Mutations in a nanobody directed at a Bacteroidota Fe2OG dioxygenase domain

The target was an Fe2OG dioxygenase domain-containing protein from Bacteroidota, of which the sequence below may represent one domain. The site was a largely hydrophobic surface formed by several strands, adjoining helical segments and a few loop residues.

Target sequence: MKTVPFTTELLEIKKKIEIITKIEFNSCLLNLYRDGKDSNGWHADDEKELGLNPVIASISLGQERPFHLRNKKDKTLKHKMILEHGSLLLMKATTQHNWQHQIPKTRKPINKRINLTFRIIK

Starting nanobody sequence: QVQLQESGGGLVQAGGSLRLSCAASGTIFSLYNMGWYRQAPGKEREFVAAIHNIGVTNYADSVKGRFTISRDNAKNTVYLQMNSLKPEDTAVYYCAVGGLINLFRERYDYWGQGTQVTVSS

Backbone model:
């Protein structure tokens, strides 16, 4: 049963996030960033199946990475932050509709990062 | 640069009410989590209330049922409605802004200068 140790650790993180957000999530996506070449280009997560007011909770584990935001309509509106170990990014539909985000590539030698994305799938 | 300006503090009798405001400038207010902290003389700063960018609120046990945090993204302002005030609520109240919650440690990137609340018996 290879899912039991993995599921237990996931449930502990899920519980912490649910206490903070007061939201019960029913799905989790895991992404591994092995080094600086693994990245995410500019995008938004505004899929129709997430419903009218989706909340996405993203938790970063391991190597910190830069996280960049830009406004879809006004490119001079930008924001940068660091996704540190333990960081919880909470995004609502309005954020996804108005903003794109990325994790830029880097050539610096950096360690692995895991991202867990919790959602409510209907 | 984020700048925070608290207002609404003052002297009030026990059982009374005050409403604190914190105006934020220089950032994308709707993307940030906001909080209120307080510090009484000779004590460490303590958590009072937080409101996340998704609208979820959290309160310290000592203020639950008496204090309400809210935000107005159009005005870049967060509020703390304080009802049924007690002398132990006397403190400097600080507004705080952070981009992200951390599951393992508190993180707020910007702090206001504070506003004094004094509750007399």
């Amino acid at each position: 049963m290879k899912t039991v140790p993995f599921t237990t650790e996931l449930l502990e993180i899920k519980k912490k996030i649910e206490i903070i957000t007061k939201i019960e999530f029913n799905s989790c996506l895991l992404n591994l960033y092995r080094d600086g070449k693994d990245s995410n280009g500019w995008h938004a997560d505004d899929e129709k199946e997430l419903g009218l007011n989706p909340v996405i909770a993203s938790i970063s584990l391991g190597q910190e990475r830069p996280f960049h935001l830009r406004n879809k309509k006004d490119k001079t509106l930008k924001h940068k932050m660091i996704l540190e170990h333990g960081s919880l990014l909470l995004m609502k539909a309005t954020t996804q509709h108005n903003w794109q985000h990325q994790i830029p590539k880097t050539r610096k030698p950096i360690n692995k990062r895991i991202n867990l994305t919790f959602r409510i799938i209907k | 640069q984020v700048q925070l300006q608290e207002s609404g503090g003052g002297l009030v009798q026990a059982g009374g009410s005050l409403r604190l405001s914190c105006a934020a400038s220089g950032t994308i207010f709707s993307l940030y989590n906001m909080g209120w902290y307080r510090q009484a003389p000779g004590k460490e700063r303590e958590f009072v209330a937080a409101i996340h960018n998704i609208g979820v609120t959290n309160y310290a046990d000592s203020v639950k049922g008496r204090f309400t945090i809210s935000r107005d993204n159009a005005k870049n302002t967060v509020y703390l409605q304080m009802n049924s005030l007690k002398p132990e609520d006397t403190a400097v109240y600080y507004c705080a802004v952070g981009g992200l919650i951390n599951l393992f440690r508190e993180r707020y990137d910007y702090w206001g200068q504070g506003t004094q609340v004094t509750v007399s018996s």

All structures and binding changes described here were computational predictions, not experimental observations. Residues were numbered sequentially along each chain rather than by an antibody scheme, and belong to the binder unless labelled as the target's.

In the starting model, CDR1 lay against target H79 and W99, and CDR2 against target T21, K22 and L90. CDR3 ran along a target strand, forming backbone hydrogen bonds with target G86 and L88, while R105 and R107 formed salt bridges with target E84.

Candidate 1. The model suggested that H52Y, in CDR2, greatly enhanced recognition of the target relative to the starting design. The histidine had rested against target L90; the tyrosine kept that contact and also reached target I20, probably covering more hydrophobic surface with its larger ring. N53 and I101 gained packing against target L90, and L100 against target L83, although Y32 lost its hydrogen bond to target H79. H52Y was carried forward.

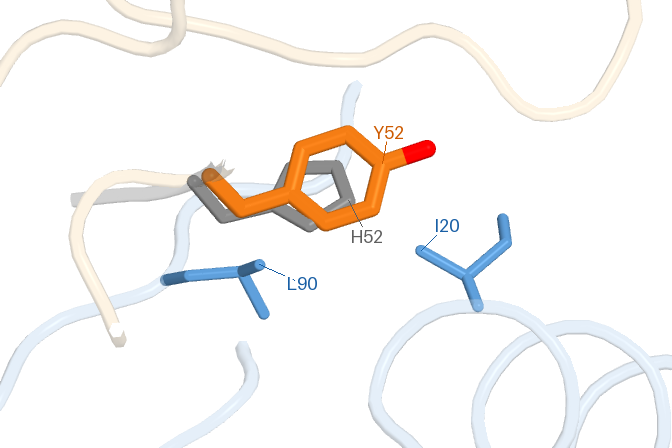
H52Y beside target I20 and L90, with the old side chain in gray, the new one in orange and target residues in blue. In every panel, a dashed line is a polar contact in that particular model; the text follows the consensus of the predictions, so the two can differ.

Candidate 2. For the F104M variant, in CDR3, predicted binding strength fell sharply below that of the best design so far. Methionine remained against target H85 and G86 but lost the phenylalanine's contact with target L61, and L31, L100 and I101 also lost some packing. A rigid aromatic ring may have filled this spot and steadied the loop better than a flexible chain. F104 was retained.

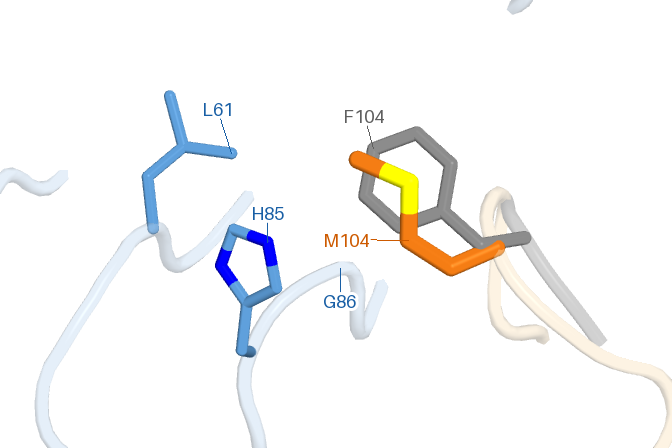
F104M with target L61, H85 and G86.

Candidate 3. G98S, in CDR3, was predicted to outperform the best design so far. Neither glycine nor serine made a lasting target contact, but L103 gained packing against target L88. The benefit was presumably indirect, perhaps because serine restricted the loop's flexibility. G98S was carried forward with H52Y.

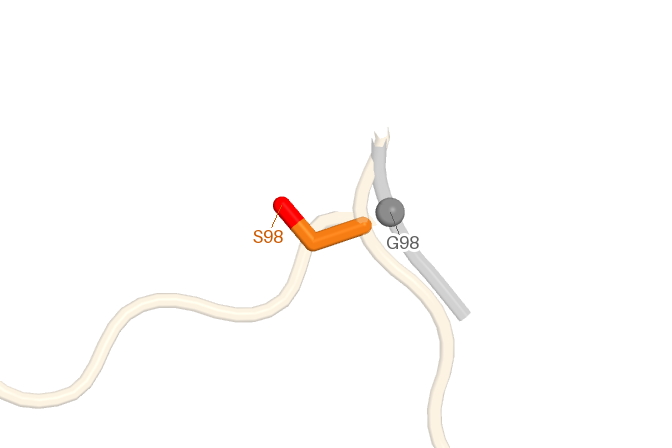
G98S, with no target residue near enough to be drawn.

Candidate 4. I101L, in CDR3, left the nanobody an about equally good binder in the model. Leucine preserved the backbone hydrogen bond and packing with target L88 but gave up isoleucine's contacts with target I20 and L90. Elsewhere, L31 gained contact with target W99, while L100 and L103 lost some packing. The backbone pairing may have mattered more than the exact branching of the side chain. I101L was not adopted at this step.

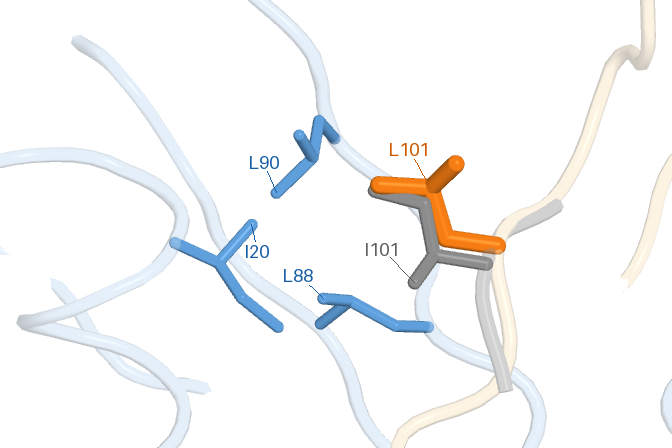
I101L with target I20, L88 and L90.

Candidate 5. The computed effect of N102D, in CDR3, was negative for binding relative to the best design so far. Asparagine had hydrogen-bonded to the backbone of target H85 and lain against target G86, whereas aspartate only grazed them. L103 also lost contact with target K16 and I17, and F104 with target L61. Aspartate lacks the amide's hydrogen-bond donor, and its absence plausibly loosened this whole stretch. N102 was retained.

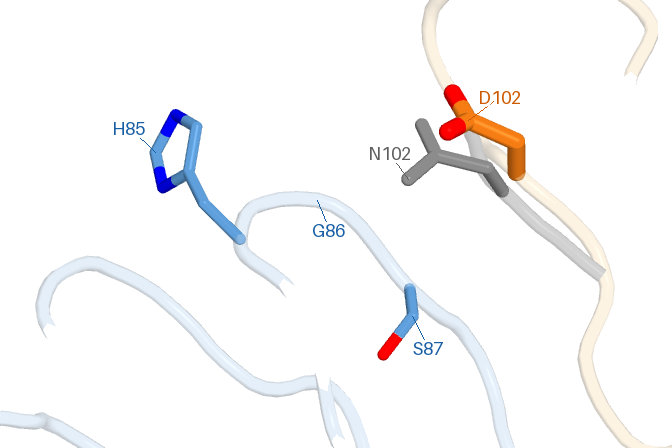
N102D with target H85, G86 and S87.

Candidate 6. A variant combining G55Q in CDR2 with G99S and I101Y in CDR3 was predicted to associate far less readily than the best design so far. Q55 brushed target K92, where glycine had made no steady contact, and S99 gained packing and a hydrogen bond with target H79. Y101 kept its contacts with target I20 and L88, including the backbone bond, but lost target L90. These modest changes did not explain so large a decline, and no single mutation could be blamed. The set was discarded.

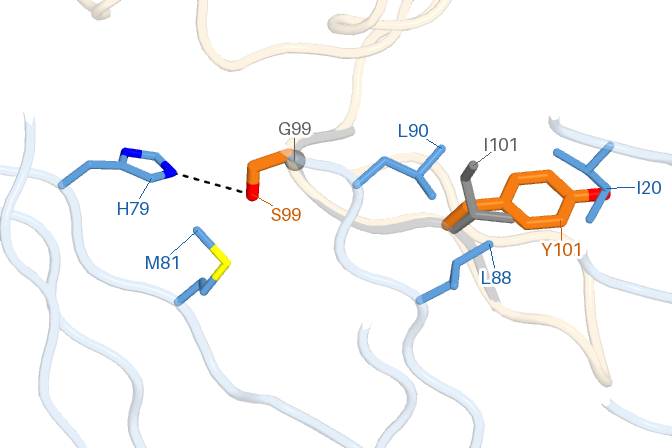
I101Y and G99S with target I20, H79, M81, L88 and L90.

Candidate 7. The model suggested that L31F, in CDR1, had little effect on recognition of the target. Leucine had only skimmed the surface in the best design so far, whereas phenylalanine settled against target L69, T95 and W99. The closer packing brought no evident advantage, and L31 was retained.

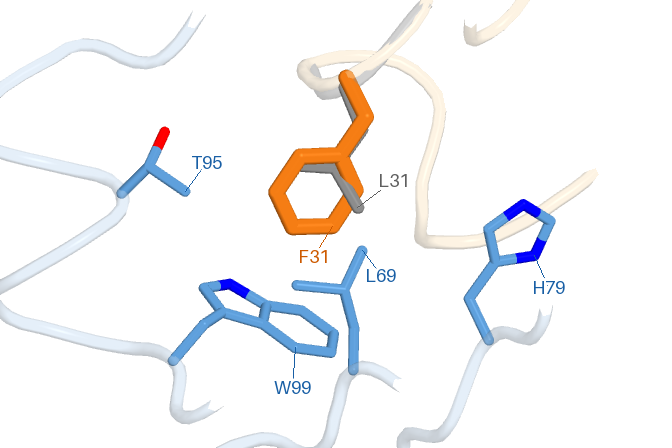
L31F with target L69, H79, T95 and W99.

Candidate 8. For the N53D variant, in CDR2, predicted binding strength dropped steeply. Asparagine had packed against target L90 and hydrogen-bonded to its backbone; aspartate made only glancing contact with target L90 and K92. L100 also lost contact with target S87. Losing the hydrogen bond while placing a charge beside a hydrophobic surface probably accounted for the penalty. N53D was discarded.

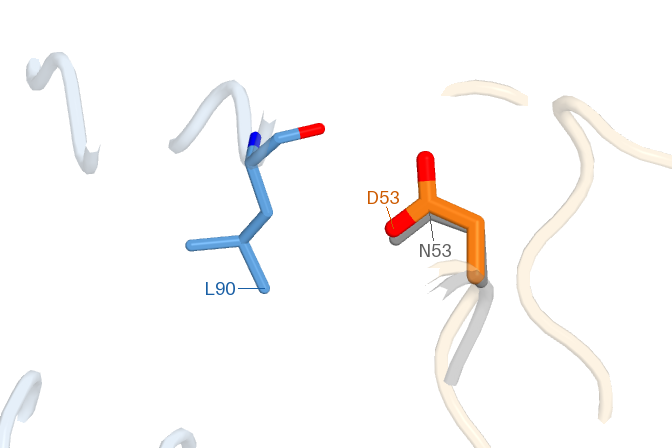
N53D with target L90.

Candidate 9. N53S was predicted to underperform the best design so far. Serine kept the hydrogen bond to the backbone of target L90 but lost asparagine's packing against that residue. The decline was milder than with aspartate, consistent with both the bond and the packing contributing. N53 was retained.

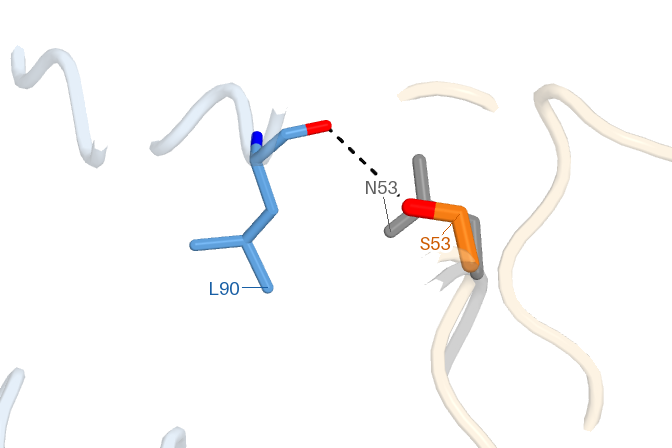
N53S with target L90.

Candidate 10. G99N, in CDR3, left predicted affinity about level with the best design so far. Glycine had scarcely met target M81 and L89, whereas asparagine lay against target H79 and M81 and hydrogen-bonded to the histidine. The cost of removing water from the amide may have offset these gains. G99N was not adopted.

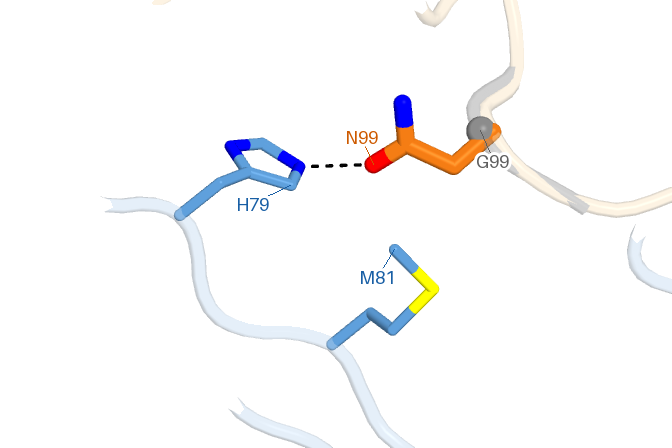
G99N with target H79 and M81.

Candidate 11. The computed effect of L100I, in CDR3, was essentially neutral for binding. Leucine had contacted target M81, L83, S87 and L89, of which isoleucine kept only the serine. Meanwhile, target E84 gained a hydrogen bond with N102 and packing with R107, which may have compensated. L100 was retained.

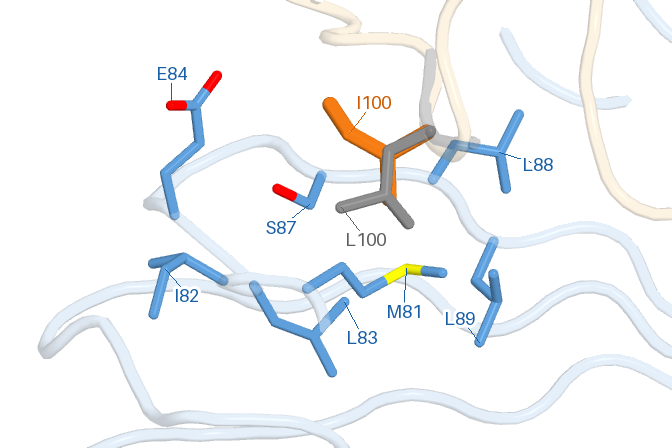
L100I with nearby target residues, including M81, L83, E84, S87 and L89.

Candidate 12. The I28T variant, in CDR1, was expected to associate about as readily as the best design so far. Threonine, branched like isoleucine, preserved the packing against target H79 and W99 and added a hydrogen bond to the histidine. L31 gained contact with target W99, and L100 lost contact with target S87. The position appeared to tolerate a hydroxyl group without profiting from it, and I28T was not adopted at this step.

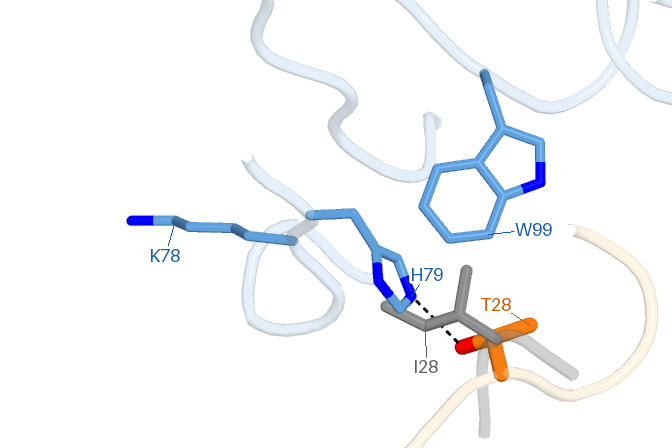
I28T with target K78, H79 and W99.

Candidate 13. The model suggested that I28T, G99L and I101L together enhanced recognition relative to the best design so far. L99 packed against target H79 and M81, where glycine had offered little. T28 kept target W99 but lost target H79, and L101 again held only target L88. R107 gained hydrogen bonds to target S87 and the backbone of target I82, while packing by L31, L100 and L103 shifted as in candidate 4. Because I28T and I101L had each been neutral alone, hydrophobic packing by L99 was a plausible contributor, but G99L was never tested separately. All three mutations were carried forward.

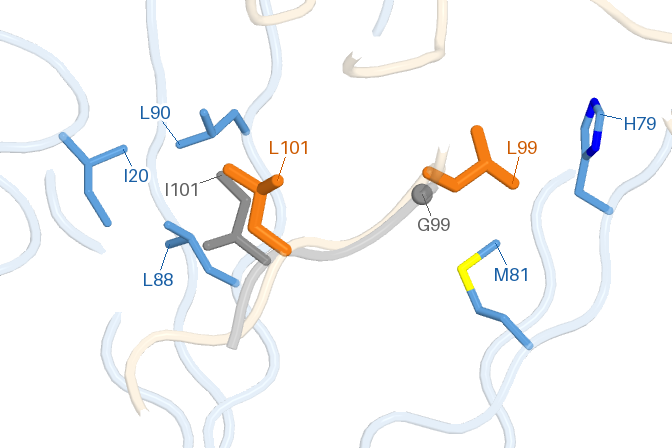
I101L and G99L with target I20, H79, M81, L88 and L90.

Candidate 14. For the V56F variant, in CDR2, predicted binding strength decreased. Phenylalanine kept valine's contacts with target T21 and K22 and extended to target I23, but N53 no longer packed against target L90. The bulky ring may have shifted CDR2, sacrificing the same contact that N53S had lost. V56F was discarded.

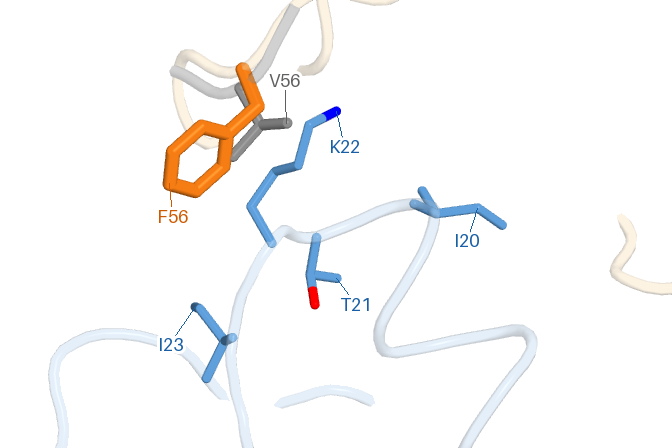
V56F with target I20, T21, K22 and I23.

Candidate 15. V56T was predicted to roughly match the best design so far. Threonine, close to valine in size and shape, remained against target T21 and K22 and added a hydrogen bond to the backbone of target I20. Taken with V56F, this suggested that compactness mattered more here than polarity. V56 was retained.

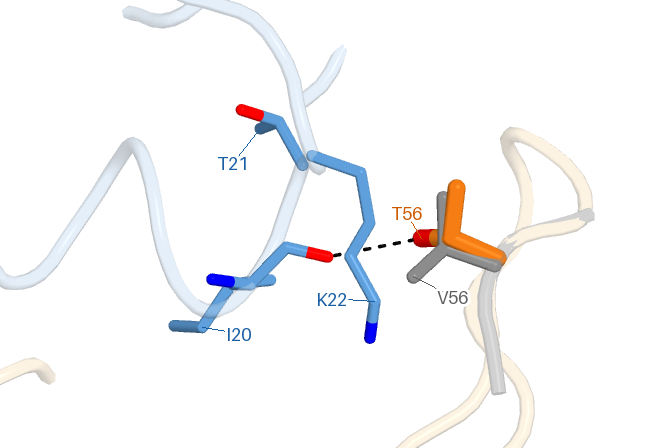
V56T with target I20, T21 and K22.

The best design overall was candidate 13, which carried I28T, H52Y, G98S, G99L and I101L. It was predicted to bind far better than the starting nanobody, and its interface was modelled with confidence.

Final nanobody sequence: QVQLQESGGGLVQAGGSLRLSCAASGTTFSLYNMGWYRQAPGKEREFVAAIYNIGVTNYADSVKGRFTISRDNAKNTVYLQMNSLKPEDTAVYYCAVSLLLNLFRERYDYWGQGTQVTVSS

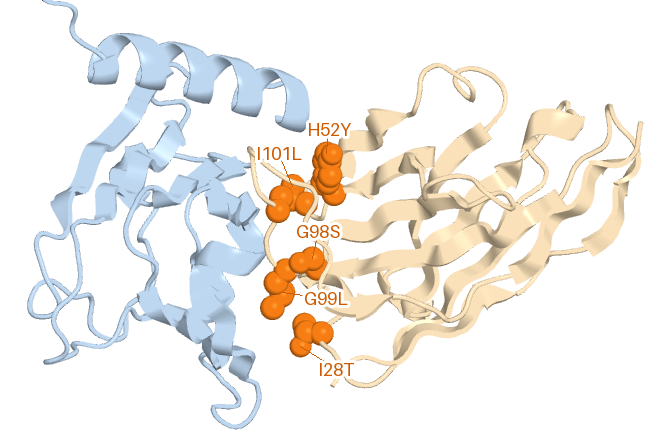
The final complex, with the target in pale blue, the binder in pale orange and side chains that differ from the start as orange spheres.

Overall, the predictions favored a binder whose CDR3 backbone, at positions 101 and 103, paired with target L88 and G86, surrounded by hydrophobic side chains. Tyrosine was preferred at position 52, spanning target I20 and L90, and phenylalanine at 104, reaching target L61. Neutral asparagines at 53 and 102 supplied hydrogen bonds to the target backbone. Serine was favored over glycine at 98 despite making no steady contact, and leucine at 99, against target H79 and M81, was favored as part of a combination. Positions 28, 31, 100 and 101 tolerated the single replacements tried, and extra contacts did not by themselves ensure a predicted gain. The predictions argued against aspartate at 53 or 102, shortening 53 to serine, replacing the ring at 104 with methionine, and a bulky aromatic at 56, where compact valine or threonine sufficed.